The target is the ribosomal processing cysteine protease Prp, from the Terrabacteria group.

Target sequence: MIEACIRTKRDKIVSYEISGHAESGEYGHDVVCAAVSVLSITTANNIYEMAHIKPVTQMEDGYLYVEIPLSIPEKQGVLAQTLLEAFANSMKAVEKSYGQYITLKFENGGQ

Starting nanobody (VHH) binder, numbered sequentially along its chain: EVQLVESGGGLVQPGRSLTLSCAASGFTSSGNLMGWYRQAPGKQRELVAAIIGDLIAYADSVKGRFTISRDNAKNSIYLQMNSLRPEDTALYYCAKAPPSSFSLDLGRAYDYWGQGTQVTVSS

Predicted starting complex, target first:
């Protein structure tokens, strides 16, 4: 089971965390692993390359954590949020189609 | 054809530094998960560092001492090894994962390997 958590603070996405095991040999699981990996990795790389924000990241076997730095210029923040919202929408679509292989949670860390 | 050619190994004293290079051809290194592995005599091959785009992972034993980097113009990745210890002695391999195994499983995805470059850390 792939676990994905997207954390918000004051209606803005501040971090995402993906965990799960690599291959199980099950076709549907491995397809979801590939989709989630591409979406999560490219989102982090695009925040750096397009929004010019170096995110705080931790990558390990079957694990990726990405966090937006606390202090960023407002214009770059708007672009980073757009990329993060696109990521969240894509993850919702993956969960809708493949919900037996992935759990997607949204958590509000700045209530 | 995919080729990975490591270089930069050698004999160095403990506490010194060394830079390994991996020249890639037949594919674009920046679009692929790539990594450095090492194998000491009598031991299994182990992950040292991995890179995909701007995302980087390190084995715990080398964090803070080793740095992986990429030069897109030279289609190459590098491993800067600082504060070398005798236990870093190993044959160091460059590896590439295939596109179809694109996953968060950084330790098991690789399908192409270089020939290796020897690093020996000794007094």
């Amino acid at each position: 089971m792939i676990e994905a958590c997207i954390r918000t603070k004051r209606d803005k996405i501040v971090s995402y965390e993906i965990s799960g095991h690599a291959e199980s040999g099950e076709y549907g699981h491995d397809v979801v692993c590939a989709a989630v990996s591409v979406l999560s990795i490219t989102t982090a790389n695009n925040i750096y390359e397009m929004a010019h924000i170096k995110p705080v990241t931790q990558m390990e076997d079957g694990y990726l954590y990405v966090e937006i730095p606390l202090s960023i210029p407002e214009k770059q923040g708007v672009l980073a949020q757009t990329l993060l919202e696109a990521f969240a929408n894509s993850m919702k679509a993956v969960e809708k189609s493949y919900g037996q292989y992935i759990t997607l949670k949204f958590e509000n860390g700045g209530q | 054809e995919v080729q990975l050619v490591e270089s930069g190994g050698g004999l160095v004293q403990p506490g010194r530094s060394l830079t390994l290079s991996c020249a890639a051809s037949g594919f674009t290194s920046s679009g692929n998960l790539m990594g450095w592995y090492r194998q000491a005599p009598g031991k299994q091959r182990e992950l040292v560092a991995a890179i995909i785009g701007d995302l980087i992972a390190y084995a715990d034993s080398v964090k803070g001492r080793f740095t992986i980097s990429r030069d897109n113009a030279k289609n190459s990745i590098y491993l800067q090894m600082n504060s070398l210890r005798p236990e870093d002695t190993a044959l160091y391999y460059c590896a590439k994962a295939p596109p179809s195994s694109f996953s968060l499983d950084l330790g098991r995805a690789y399908d192409y390997w270089g020939q290796g470059t020897q690093v020996t850390v000794s007094s």

All structures here are computer models, and all binding effects are predicted from them rather than measured.

## Threonine at 106

With threonine in place of Leu106, does the binder become less sticky toward the target?

Prediction: Yes, less sticky, so the starting design remains the reference, the best so far. Leu106, in the binder's CDR3 loop, rests against target Glu60 and Asp61, with a backbone hydrogen bond to the latter. The variant cannot be placed reliably, so its contacts are unknown.

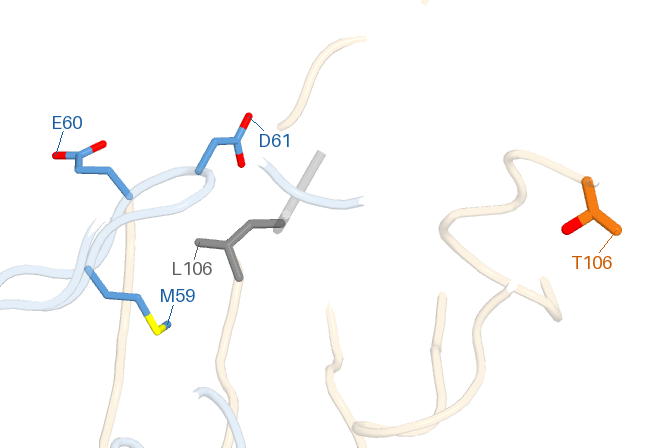
Threonine (orange) in place of Leu106 (gray), overlaid on the reference pose near target Met59, Glu60 and Asp61 (blue). Each close-up shows one of several predicted models, with close polar atoms joined by dashes; the text counts only contacts that most of the models share.

## Aspartate at 103

Is there any binding benefit from aspartate in place of Ser103?

Prediction: None, it is a liability and is dropped. Ser103 in CDR3 only grazes target Ala22 and Ser37. Added negative charge might be unwelcome near target Glu23, but without a dependable model of the variant complex, that is conjecture.

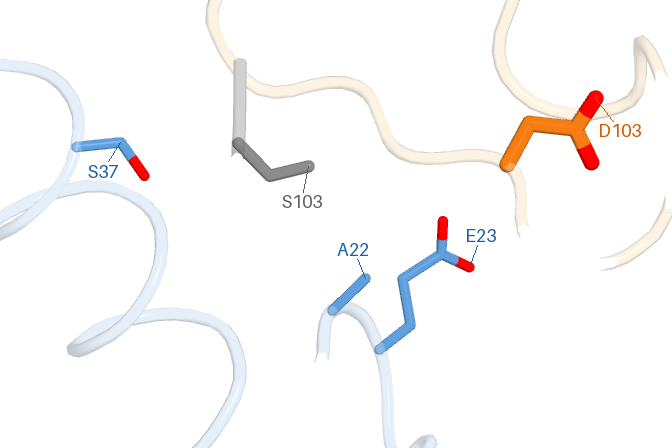
Aspartate in place of Ser103, overlaid on the reference pose near target Ala22, Glu23 and Ser37.

## Arginine at 106

How would binding shift if the binder took on arginine in place of Leu106?

Prediction: It would likely weaken, so leucine stays. A positive side chain looks a natural partner for leucine's acidic neighbours, target Glu60 and Asp61. Yet no convincing bound arrangement emerges, leaving the loss unexplained.

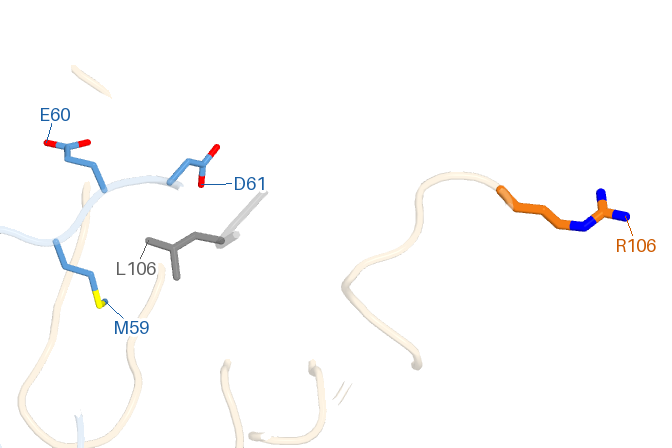
Arginine in place of Leu106, overlaid on the reference pose near target Met59, Glu60 and Asp61.

## Proline at 104

Does proline in place of Leu104 make this binder stickier?

Prediction: No, less sticky, and the reference stands. Leu104 in CDR3 shares a backbone-to-backbone hydrogen bond with target Gly62. Proline lacks an amide hydrogen and restricts the loop, which could disturb that pairing, though the variant's placement is too uncertain to tell.

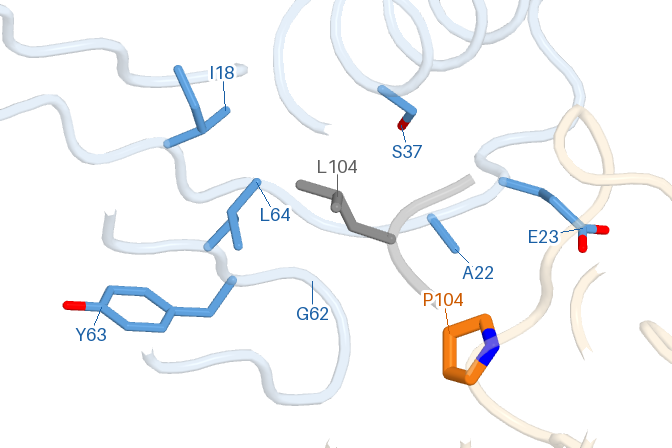
Proline in place of Leu104, overlaid on the reference pose near target Ile18, Ser37, Gly62 and Leu64.

## Threonine at 104

With threonine in place of Leu104, does the binder lose stickiness?

Prediction: Yes, it does, and leucine is retained. Threonine is shorter, more polar and branched beside the backbone. Whether the hydrogen bond to target Gly62 survives is unclear, since the variant finds no well-defined position on the target.

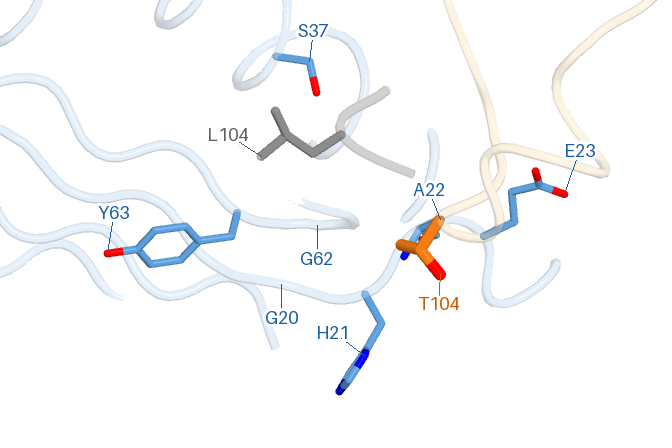
Threonine in place of Leu104, overlaid on the reference pose near target His21, Ser37 and Gly62.

## Tyrosine at 102

Any binding benefit from tyrosine in place of Phe102?

Prediction: Yes, a benefit, and this variant becomes the reference. In CDR3, phenylalanine lies against target Ser37, Val38 and Ile41, whereas tyrosine meets Ile41 and Thr42. Binder Leu104 also gains contact with target Ser37. The ring, now bearing a hydroxyl, may sit along this helix in a way that helps the loop settle.

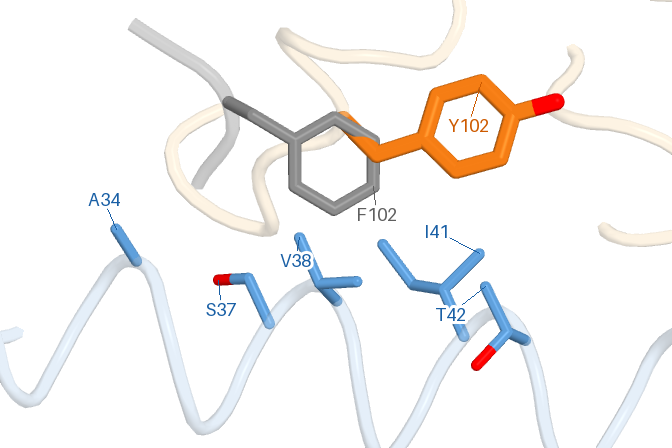
Tyrosine in place of Phe102, beside target Ser37, Val38, Ile41 and Thr42.

## Arginine at 103

How would binding respond to arginine in place of Ser103?

Prediction: It would probably not shift, so serine stays. Serine brushes target Ser37 and Ile41, and arginine merely adds a light touch on Ala34. Binder Tyr102 gains contact with target Val38, and binder Asp105 no longer sits near the like charge of target Asp61, without evident net benefit.

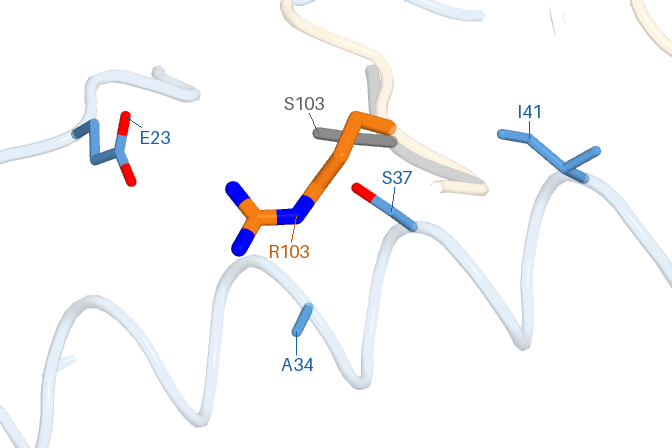
Arginine in place of Ser103, near target Glu23, Ala34, Ser37 and Ile41.

## Glycine at 104

Does glycine in place of Leu104 make the binder stickier?

Prediction: No, far less sticky, and the change is discarded. In the reference, leucine now nestles among target Ile18, Ser37, Ile41, Met59, Gly62 and Leu64, with backbone hydrogen bonds to Ser37 and Gly62. Glycine plausibly empties this largely hydrophobic pocket and loosens the loop, although no trustworthy bound structure confirms it.

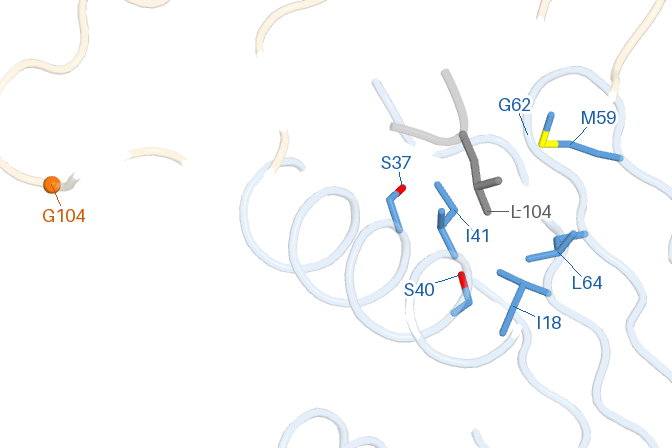
Glycine in place of Leu104, overlaid on the reference pose among target Ile18, Ile41, Met59 and Leu64.

## Glycine at 100

With glycine in place of Ser100, does the binder become less sticky?

Prediction: No, it becomes stickier, and Gly100 joins Tyr102 in the reference. Neither serine nor glycine makes lasting target contact from this CDR3 position, but binder Tyr102 now reaches target Val38. The benefit may be indirect, with glycine allowing backbone shapes that serine disfavors.

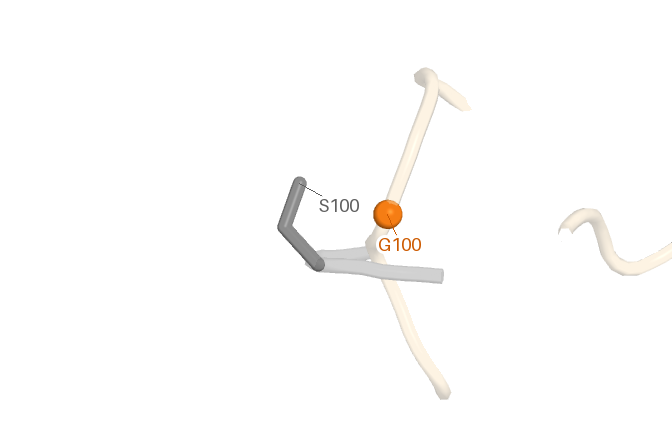
Glycine in place of Ser100, with no target residue close enough to draw.

## Valine at 52, asparagine at 106

Is any binding gained from valine in place of Ile52 together with asparagine in place of Leu106?

Prediction: None, the pair is a liability and neither is kept. Ile52 in CDR2 touches target Ile41 and Met59; the shorter valine loses Met59 but adds a backbone hydrogen bond to Asn45. Asparagine gives up leucine's contacts with target Met59, Glu60 and Asp61. Binder Leu104 also loses target Ile18, Ile41 and its bond to Ser37, while gaining Asp61. Reduced hydrophobic contact may be responsible, but neither change can be singled out.

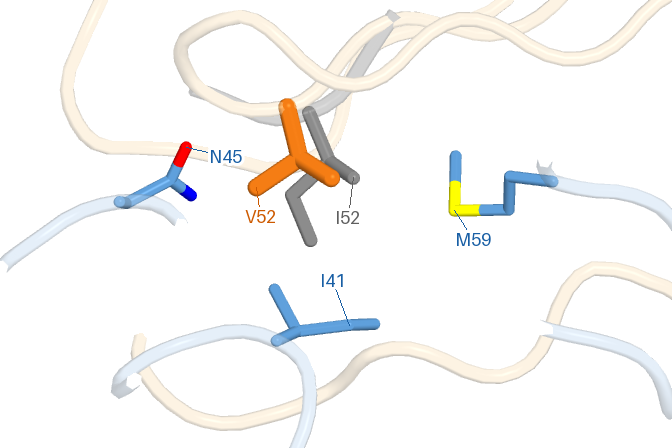
Valine in place of Ile52, beside target Ile41, Asn45 and Met59.

## Isoleucine at 104

How would binding shift with isoleucine in place of Leu104?

Prediction: It would likely weaken greatly, so leucine stays. Isoleucine keeps target Ile18, Ile41, Leu64 and the bond to Gly62, and adds His21 and Tyr63. However, the hydrogen bond to target Ser37 disappears, and both binder residues 104 and 106 lose target Met59. The different branching may fit poorly here, though these contacts hardly explain so large a drop.

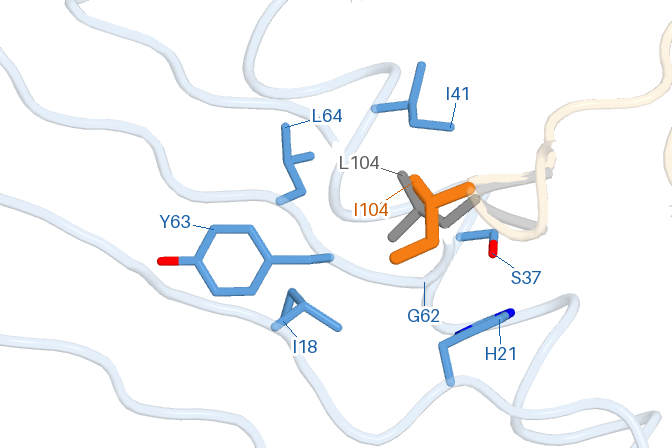
Isoleucine in place of Leu104, among target Ile18, His21, Ile41, Gly62 and Leu64.

## Isoleucine at 54, phenylalanine at 106

Do isoleucine in place of Asp54 and phenylalanine in place of Leu106 make the binder stickier?

Prediction: Yes, stickier, and both enter the reference. Asp54 in CDR2 sits near the like charge of target Glu49. Isoleucine removes that pairing, preserves the contact with target Tyr48 and the backbone hydrogen bond to Asn45, and adds packing against Asn45 and Pro55. Phenylalanine keeps leucine's partners, target Met59, Glu60 and Asp61. Less repulsion and fuller packing could explain the gain, but neither change is tested alone.

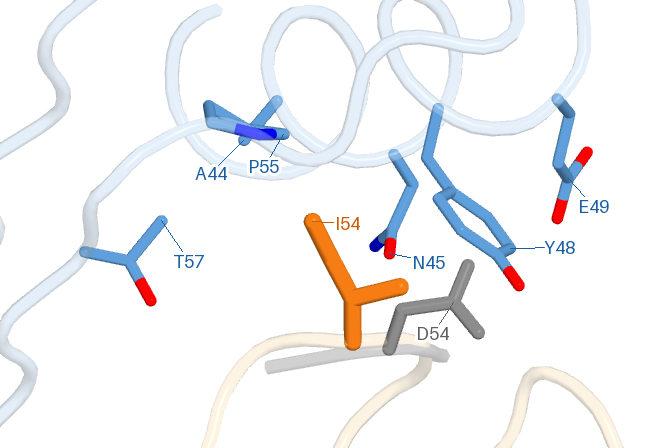
Isoleucine in place of Asp54, beside target Asn45, Tyr48, Glu49 and Pro55.

## Asparagine at 106

With asparagine in place of Phe106, does the binder become less sticky?

Prediction: No, about equally sticky, and the reference keeps phenylalanine. Asparagine lets go of target Met59, Glu60 and Asp61, while binder Leu104 loses target Ile41 and its bonds to Ser37 and Gly62. New contacts may compensate: binder Ile52, Tyr102 and Leu104 engage target Asn45, Ser37 and Asp61, respectively.

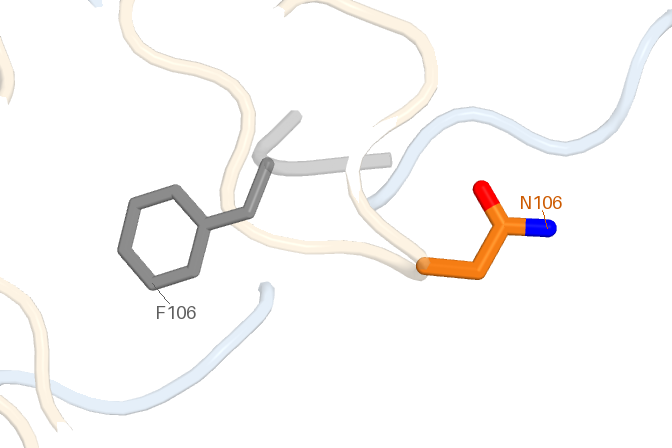
Asparagine in place of Phe106, with the reference overlaid on the variant's pose and no target residue close enough to draw.

## Lysine at 104, leucine at 106

Any binding benefit from lysine in place of Leu104 plus leucine in place of Phe106?

Prediction: None, together they are a liability, and the reference holds. Lysine retains target His21 and the bond to Gly62 and leans on Ser37, but loses Ile41, Met59, Tyr63 and Leu64. Leu106 keeps only the backbone hydrogen bond to target Asp61. A charged side chain probably suits the oily pocket poorly, although either change could contribute.

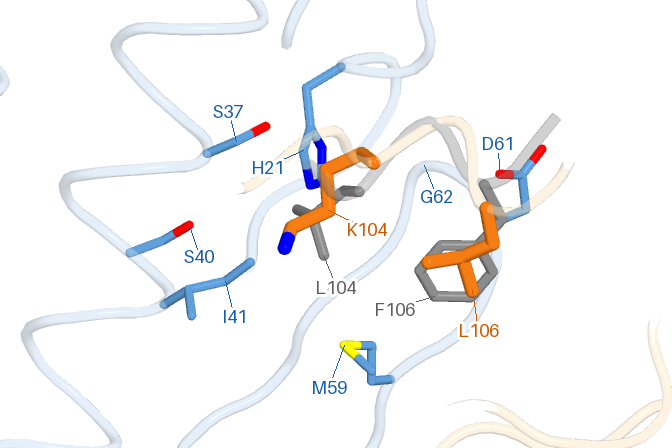
Lysine in place of Leu104 and leucine in place of Phe106, near target His21, Ser37, Met59 and Asp61.

## Tyrosine at 104

How would binding shift if the binder took on tyrosine in place of Leu104?

Prediction: It would likely weaken, so leucine remains. Tyrosine touches target Ile41, Met59 and Asp61, but lacks leucine's contacts with His21, Tyr63 and Leu64 and its bonds to Ser37 and Gly62. Binder Phe106 also loses target Glu60 and its bond to Asp61. The ring may be too bulky to sit as leucine does.

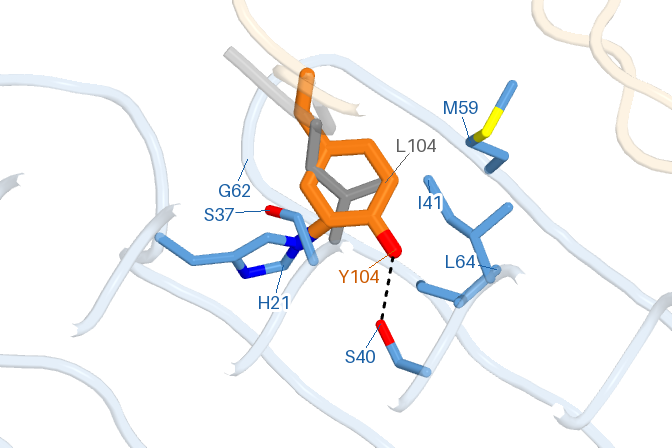
Tyrosine in place of Leu104, among target Ser37, Ile41, Met59, Gly62 and Leu64.

## Valine at 104, asparagine at 106

Do valine in place of Leu104 and asparagine in place of Phe106 make the binder stickier?

Prediction: No, about equally sticky, so neither is adopted. Of leucine's partners, valine keeps only target Met59, while asparagine trades phenylalanine's contacts for a hydrogen bond to target Glu23. Binder Ile52 exchanges target Met59 for a bond to Asn45, and binder Asp105 settles against target Asp61. The contacts do not readily explain why losing so much packing is tolerated.

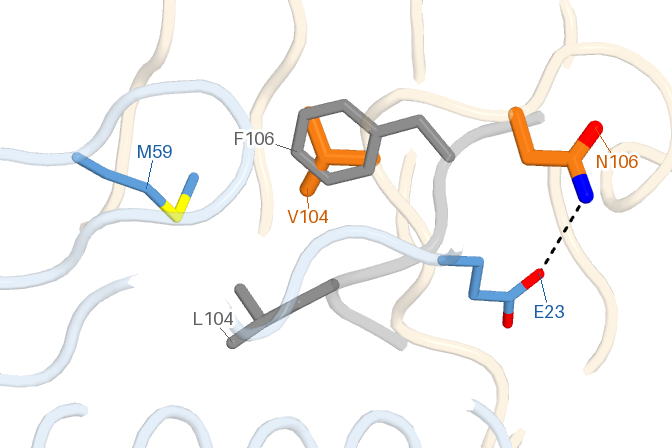
Valine in place of Leu104 and asparagine in place of Phe106, with the reference overlaid on the variant's pose near target Glu23 and Met59.

## What the predictions favor

The best design carries Ile54, Gly100, Tyr102 and Phe106. Its predicted binding is far better than the starting design's, with moderate confidence in the modelled interface.

Its sequence: EVQLVESGGGLVQPGRSLTLSCAASGFTSSGNLMGWYRQAPGKQRELVAAIIGILIAYADSVKGRFTISRDNAKNSIYLQMNSLRPEDTALYYCAKAPPGSYSLDFGRAYDYWGQGTQVTVSS

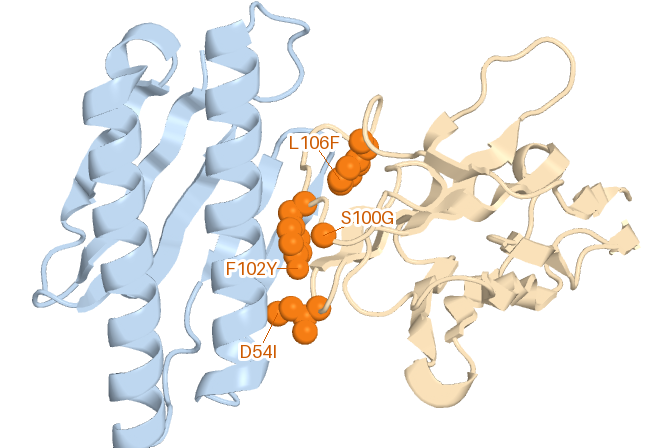
The whole final complex, with the target pale blue, the binder pale orange and side chains that differ from the start as orange spheres.

The predictions favor hydrophobic coverage of target Ile41, Met59 and Leu64, supplied by binder Ile52, Leu55 and Ala57 in CDR2 and Leu104 in CDR3. At binder position 104 they prefer leucine, with its backbone hydrogen bonds to target Ser37 and Gly62. Every lone replacement tried there fares worse, glycine and isoleucine greatly so, and only valine paired with Asn106 holds level.

Elsewhere in the binder, they favor tyrosine at 102 against the target helix, glycine at 100, and nonpolar Ile54 together with Phe106. Position 106 seems to depend on context: threonine and arginine hurt the starting design, whereas asparagine matches phenylalanine later. Binder Lys63 and Arg108 form modelled salt bridges with target Glu60 and Asp30, though their value is untested.

The changes to avoid, by these predictions, are aspartate at binder position 103, Val52 paired with Asn106, Lys104 paired with Leu106, and any swap of Leu104 made on chemical resemblance alone.